Researcher: The site on this target, the chromosome partitioning protein ParB, includes the very first residue of the chain shown, a methionine on a loop. The binder is a 63-residue minibinder.

Target sequence: MRKQYHFRTVGPDVLVWDAHRLIRLSKSIPPAPVDLRAIAELDENWWFRDGALPTPRALAAHMALVAQADLAFPILLCAEGRVMDGMHRLVKALLDGKTQISAIRFAVTPTPDFINVAAEDLPYPDEDI

Starting binder: MPKRPLTPQEEEQLREIEREQGPEKAAKVREVLENGGLLTAEVLRDAGLDEEFIEEFIYLMQR

This is the structural model for those sequences.
């Protein structure tokens, strides 16, 4: 399966995490409920960055992913409570009228795997989850 | 209906499907996308992809 990445801009830097690594690290951490009101990224631009446009087809594709999201899988939060994985699950929880979502919060935010490496320059080896 | 051009992301997704599941199954998925359909678990299942691959593929698309 192709490697996936989480990106976060911090000042002048773009931090990059291997999503497969985040998932592996999370398996030892028990999930706990988190209030959706604590998830600031629900009110921020998430999917339409770097010139990507929210066309009706792009929105339909995300809606399909939301519909297929499985809330049995906890979202991943960094130590500061920011989202590292699970935005489609978050949107599904909102549409379902939930006030909380199951989350795994890292006690210490994992170190980035790369800093300031563009998506096209990242490695994409196959890897099982 | 005329076939719609696929985006670079959709072409990349089809290359991954072809690599892991074979060219026949990837061609079935391509036909659905080119005819205006969406890349869903049901489409992948109807194309004959392995259920374990489908679950992981969809999960990894959910970024």
């Amino acid at each position: 399966m192709r490697k996936q990445y989480h990106f976060r801009t911090v000042g002048p830097d773009v931090l990059v995490w291997d999503a497969h690594r985040l998932i592996r690290l999370s398996k030892s951490i028990p999930p706990a409920p988190v209030d959706l009101r604590a998830i600031a990224e629900l009110d921020e631009n998430w999917w339409f960055r770097d010139g990507a446009l929210p066309t009706p087809r792009a929105l339909a594709a995300h809606m399909a992913l939301v519909a297929q999201a499985d809330l049995a899988f906890p979202i991943l939060l960094c130590a500061e409570g920011r989202v590292m994985d699970g935005m489609h699950r978050l949107v599904k929880a909102l549409l379902d009228g939930k006030t909380q979502i199951s989350a795994i919060r890292f006690a210490v935010t994992p170190t980035p795997d790369f800093i300031n490496v563009a998506a096209e320059d990242l490695p994409y080896p196959d890897e099982d989850i | 209906m005329p076939k719609r051009p696929l985006t670079p992301q959709e072409e990349e997704q089809l290359r991954e499907i072809e690599r892991e599941q074979g060219p026949e199954k990837a061609a079935k998925v391509r036909e659905v996308l080119e005819n205006g359909g969406l890349l869903t678990a049901e489409v992948l299942r109807d194309a004959g992809l392995d259920e374990e691959f489908i679950e992981e593929f969809i999960y990894l698309m959910q970024r």

Modeller: Every structure and binding outcome here comes from computation, and none from experiment. Each design is compared with the baseline, the best binder up to that point.

Researcher: What does E12Y do in the binder's first helix?

Modeller: It leaves predicted binding about the same, so the baseline stays. The glutamate's salt bridge to target R2 gives way to tyrosine packing against target Y124. Binder F53 and F57 also lose target M1, while binder R63 gains target A19, so gains and losses may cancel.

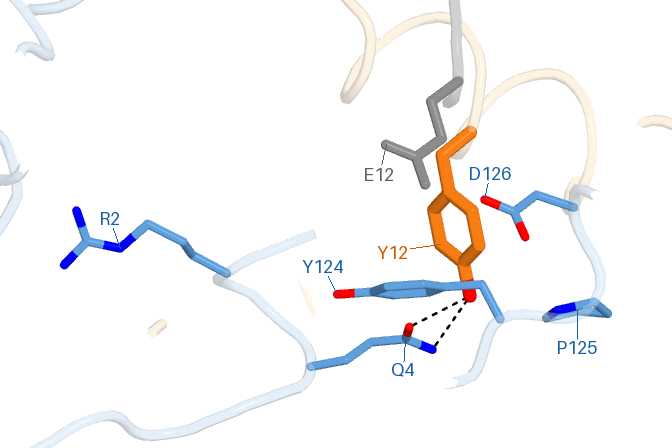
E12Y near target R2, Q4, Y124, P125 and D126, with the old side chain gray, the new one orange and target residues blue. These views use one predicted model apiece and draw its polar contacts as dashes; the text follows the consensus of the predictions, so the two can differ.

Researcher: And F53I, in the fourth helix?

Modeller: That is predicted to impair binding. F53 rests against target M1, and with isoleucine the binder cannot be placed reliably. A shorter, branched side chain may be a poor replacement for the ring beside methionine.

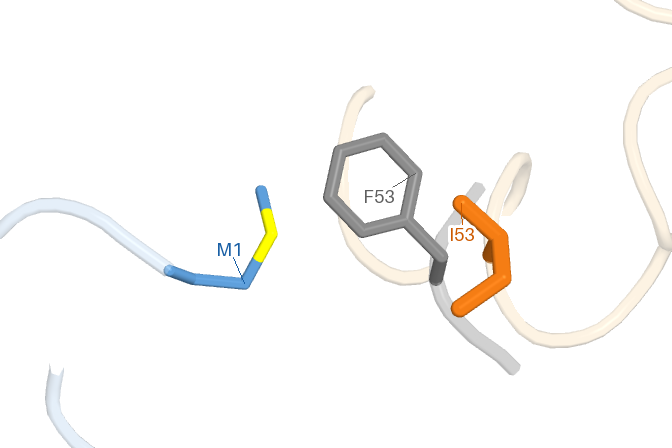
F53I beside target M1.

Researcher: What about F57N, one turn along?

Modeller: It comes out behind in the prediction. F57 also lies against target M1, and the asparagine design has no dependable binding mode. Losing a large nonpolar surface is a plausible cause.

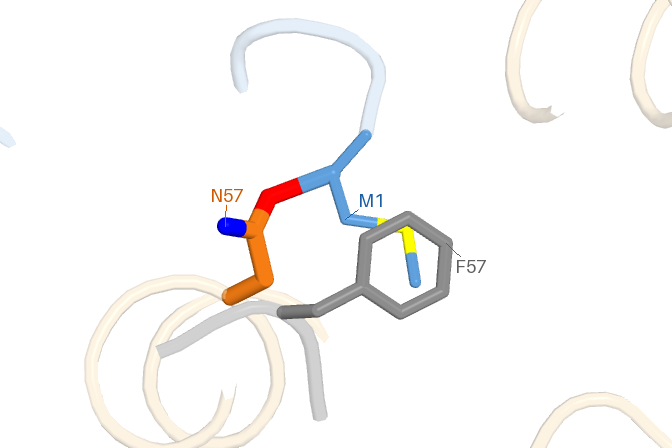
F57N beside target M1.

Researcher: How does E12L fare?

Modeller: It is predicted to be tolerated, with no gain, and is not kept. Leucine gives up the salt bridge to target R2 and only grazes target E127. Together with E12Y, this suggests the bridge is dispensable.

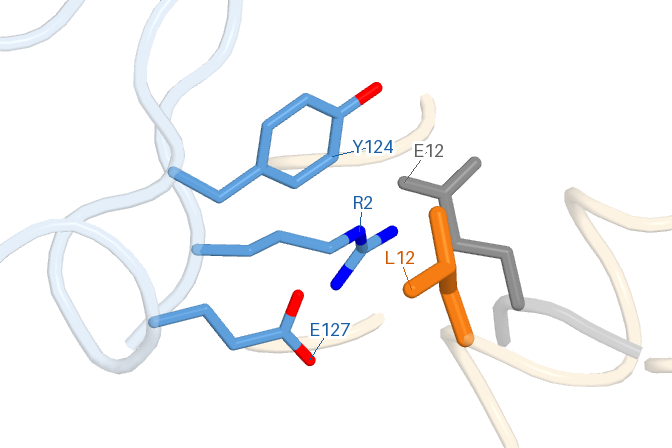
E12L with target R2, Y124 and E127.

Researcher: What happens with A41K, in the third helix?

Modeller: This design comes out ahead in the prediction and becomes the baseline. The backbone hydrogen bond to target Q68 remains, and the longer lysine now packs against that glutamine too. The added contact probably helps, although binder I58 loses its packing there.

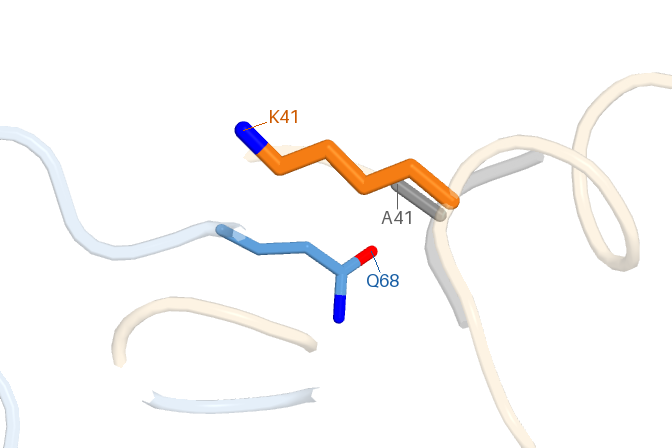
A41K beside target Q68.

Researcher: And L60D, in the fourth helix?

Modeller: It is predicted to improve binding and is carried forward. Leucine sits against target M1, Q4 and H20, whereas aspartate hydrogen-bonds to H20, suggesting that this partly polar patch suits a polar partner. The surroundings shift as well: binder E16 takes over the salt bridge to target R2 from E12, and binder F53 and F57 leave target M1.

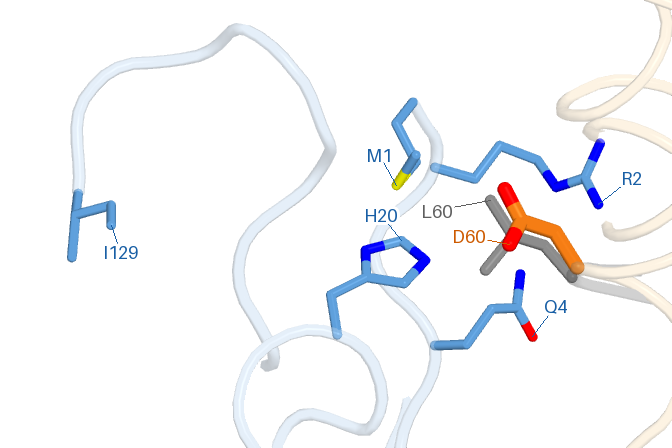
L60D among target M1, R2, Q4, H20 and I129.

Researcher: What does the loop substitution L38F do?

Modeller: It comes out level in the prediction, so leucine stays. Either side chain covers target A60 and A61. The ring finds no new partner, and binder G36 loses its backbone hydrogen bond to target R57.

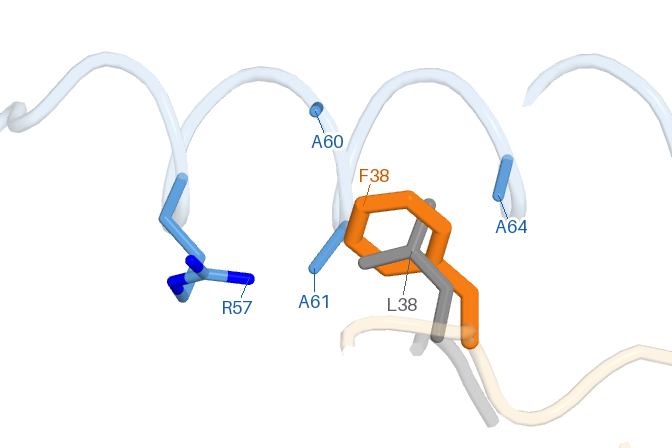
L38F with target R57, A60, A61 and A64.

Researcher: How about I58N, in the fourth helix?

Modeller: That is predicted to be severely damaging, leaving no reliable placement. I58 only brushes target L65 and Q68, so its contacts do not explain the loss. It may instead support the binder's own fold.

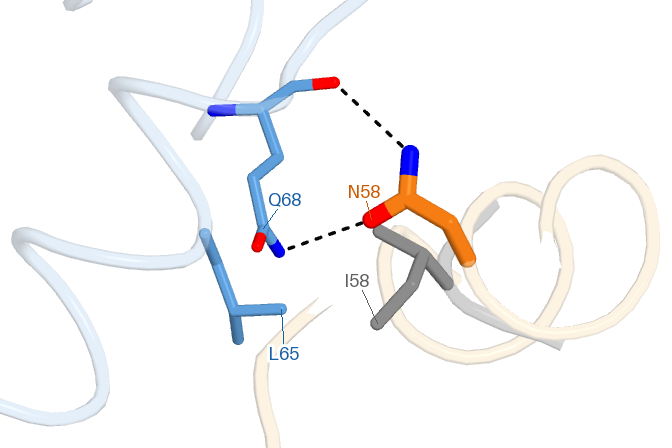
I58N near target L65 and Q68.

Researcher: And Y59D, next door?

Modeller: It comes out far behind in the prediction. Tyrosine lies against target I23, F73 and R89, while aspartate holds no lasting contact, despite the nearby arginine. This patch seems to need a broad ring more than an opposite charge.

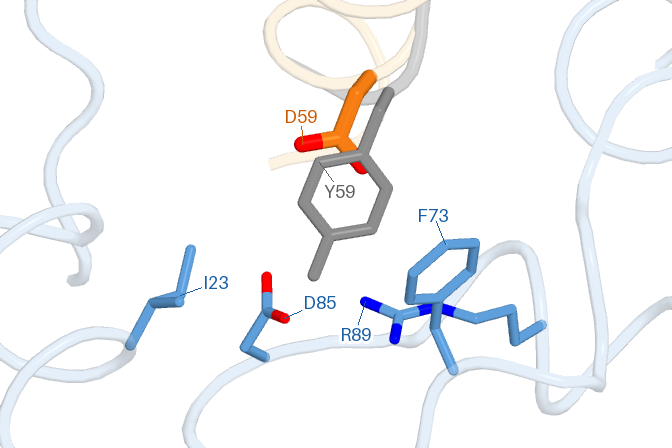
Y59D with target I23, F73, D85 and R89.

Researcher: What does R19Y do in the first helix?

Modeller: Predicted binding is essentially unchanged, and arginine stays. Its salt bridge to target D126 disappears and tyrosine finds no stable partner, so that bridge appears to contribute little in this baseline.

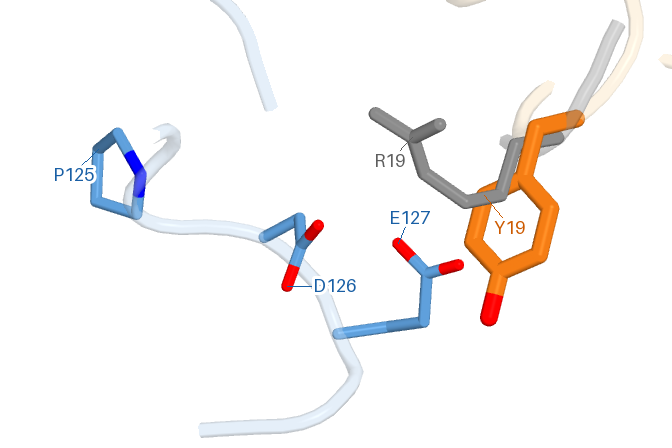
R19Y near target P125, D126 and E127.

Researcher: What about F57D?

Modeller: It is predicted to impair binding greatly. In this baseline, F57 packs against target R2 and hydrogen-bonds to it through the backbone. Aspartate could in principle pair with arginine, yet no convincing complex emerges. As with F57N, the missing hydrophobic ring is the likely cost.

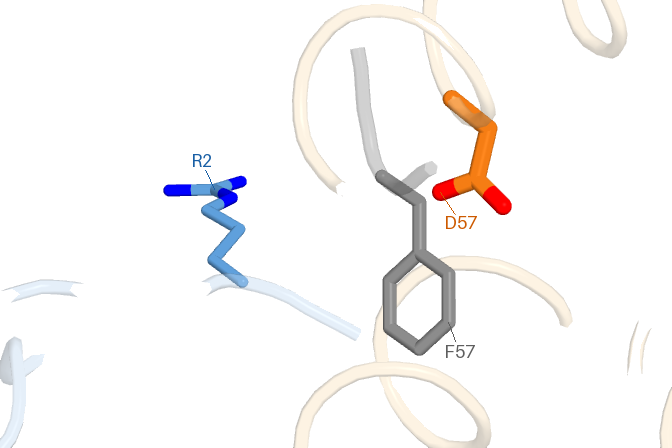
F57D beside target R2.

Researcher: And E16Q, in the first helix?

Modeller: That substitution is predicted to be advantageous and joins the baseline. Glutamate's salt bridge to target R2 is replaced by glutamine packing against target M1. Binder F53 and F57 return to M1, and binder E12 pairs with R2 again. Removing the charge may let the target's N-terminus settle more favorably.

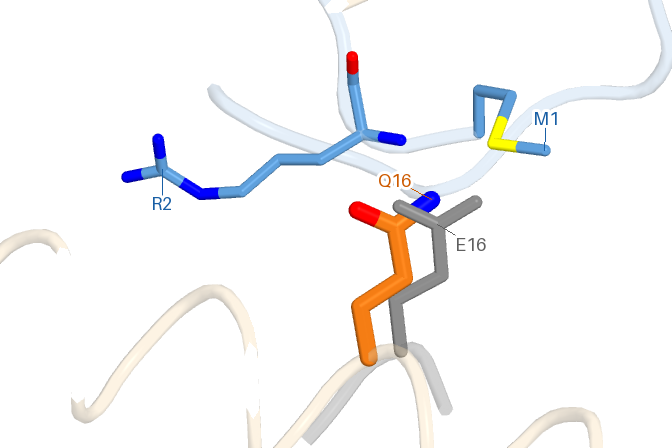
E16Q with target M1 and R2.

Researcher: How does Q62D fare, in the binder's tail?

Modeller: The prediction puts it far behind. Glutamine hydrogen-bonds to the backbone of target L65 and fits against L65, A69 and H88. With aspartate the binder's position becomes uncertain, perhaps because that side chain is shorter, charged and unable to donate a hydrogen bond.

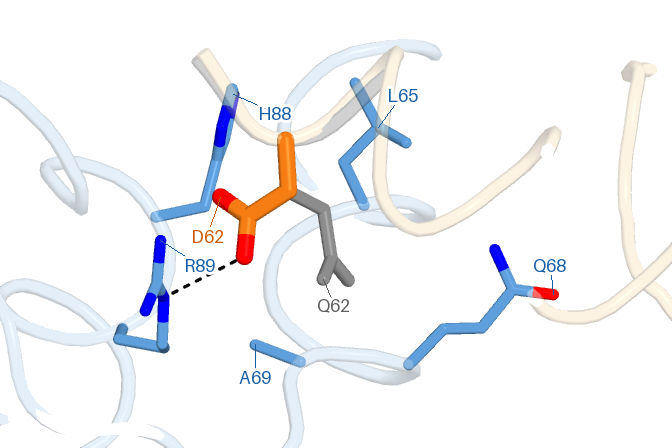
Q62D among target L65, Q68, A69, H88 and R89.

Researcher: What about R4K, in the binder's opening loop?

Modeller: It is predicted to impair binding. R4 packs against target R57 despite their like charges, and lysine still touches it. The contacts give no clear cause, though two arginines can stack their flat ends in a way lysine cannot.

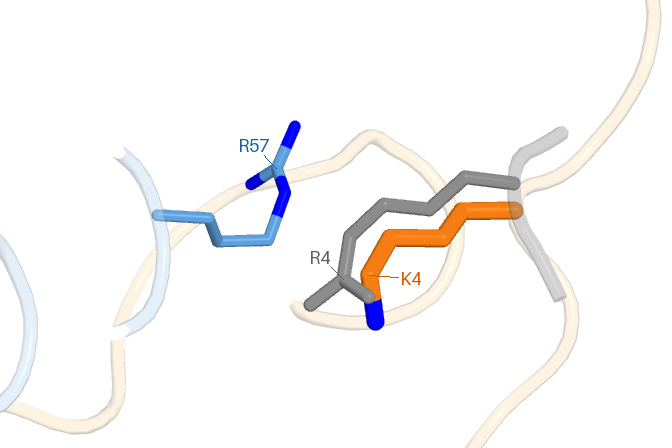
R4K beside target R57.

Researcher: And R4Y?

Modeller: That comes out far behind in the prediction. Tyrosine keeps the packing against target R57 and even adds a hydrogen bond, while binder D60 loses touch with target I129. These changes do not readily explain so large a drop.

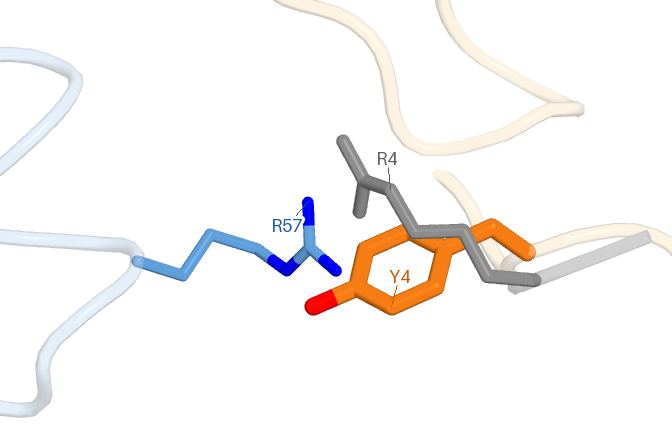
R4Y beside target R57.

Researcher: What does R19K do?

Modeller: It is predicted to improve binding and becomes the baseline. Lysine keeps the salt bridge to target D126, and binder R15 forms one too. Binder E20 is no longer close to that aspartate, though binder E12 now is. Since R19Y loses its bridge at no predicted cost, the gain may come from this wider rearrangement of charges.

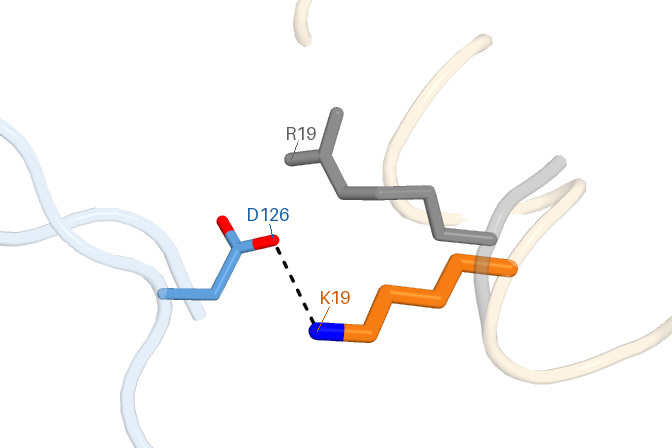
R19K beside target D126.

Researcher: Which design is best overall?

Modeller: The one carrying E16Q+R19K+A41K+L60D, which comes out far ahead of the start in the prediction and has a confidently modelled interface.

Final binder: MPKRPLTPQEEEQLRQIEKEQGPEKAAKVREVLENGGLLTKEVLRDAGLDEEFIEEFIYDMQR

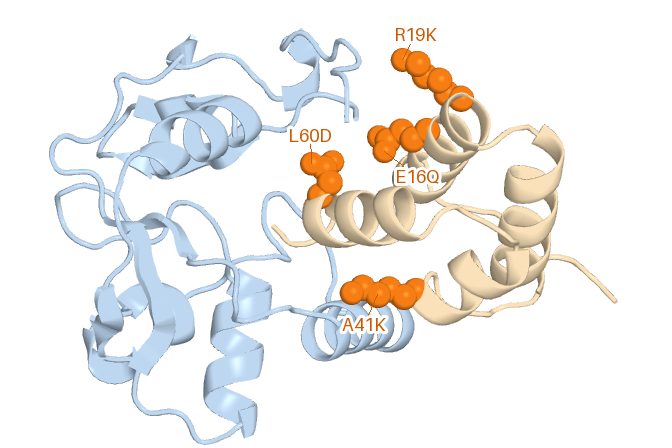
The final complex, with the target pale blue, the binder pale orange and the side chains of E16Q+R19K+A41K+L60D as orange spheres.

Researcher: So what does this target want from a binder?

Modeller: The predictions favor an interface built on the binder's fourth helix and tail. Aromatic F53 and F57 meet target M1, and Y59 meets target F73 and R89. Hydrogen bonds run from binder D60 to target Q4 and H20, and from binder Q62 to the backbone of target L65. Binder R63 pairs with target D85, though no substitution tests it.

Around that core, they favor arginine at binder position 4 against target R57, lysine at 41 against target Q68, lysine at 19 near target D126, and neutral glutamine over glutamate at 16. Binder positions 12 and 38 tolerate the replacements tried. The predictions disfavor trading the rings at 53, 57 and 59 for the smaller side chains tried, as well as asparagine at 58 and lysine or tyrosine at 4. Aspartate needs exact placement: it is predicted to help at 60, but to be severely damaging at 57, 59 and 62.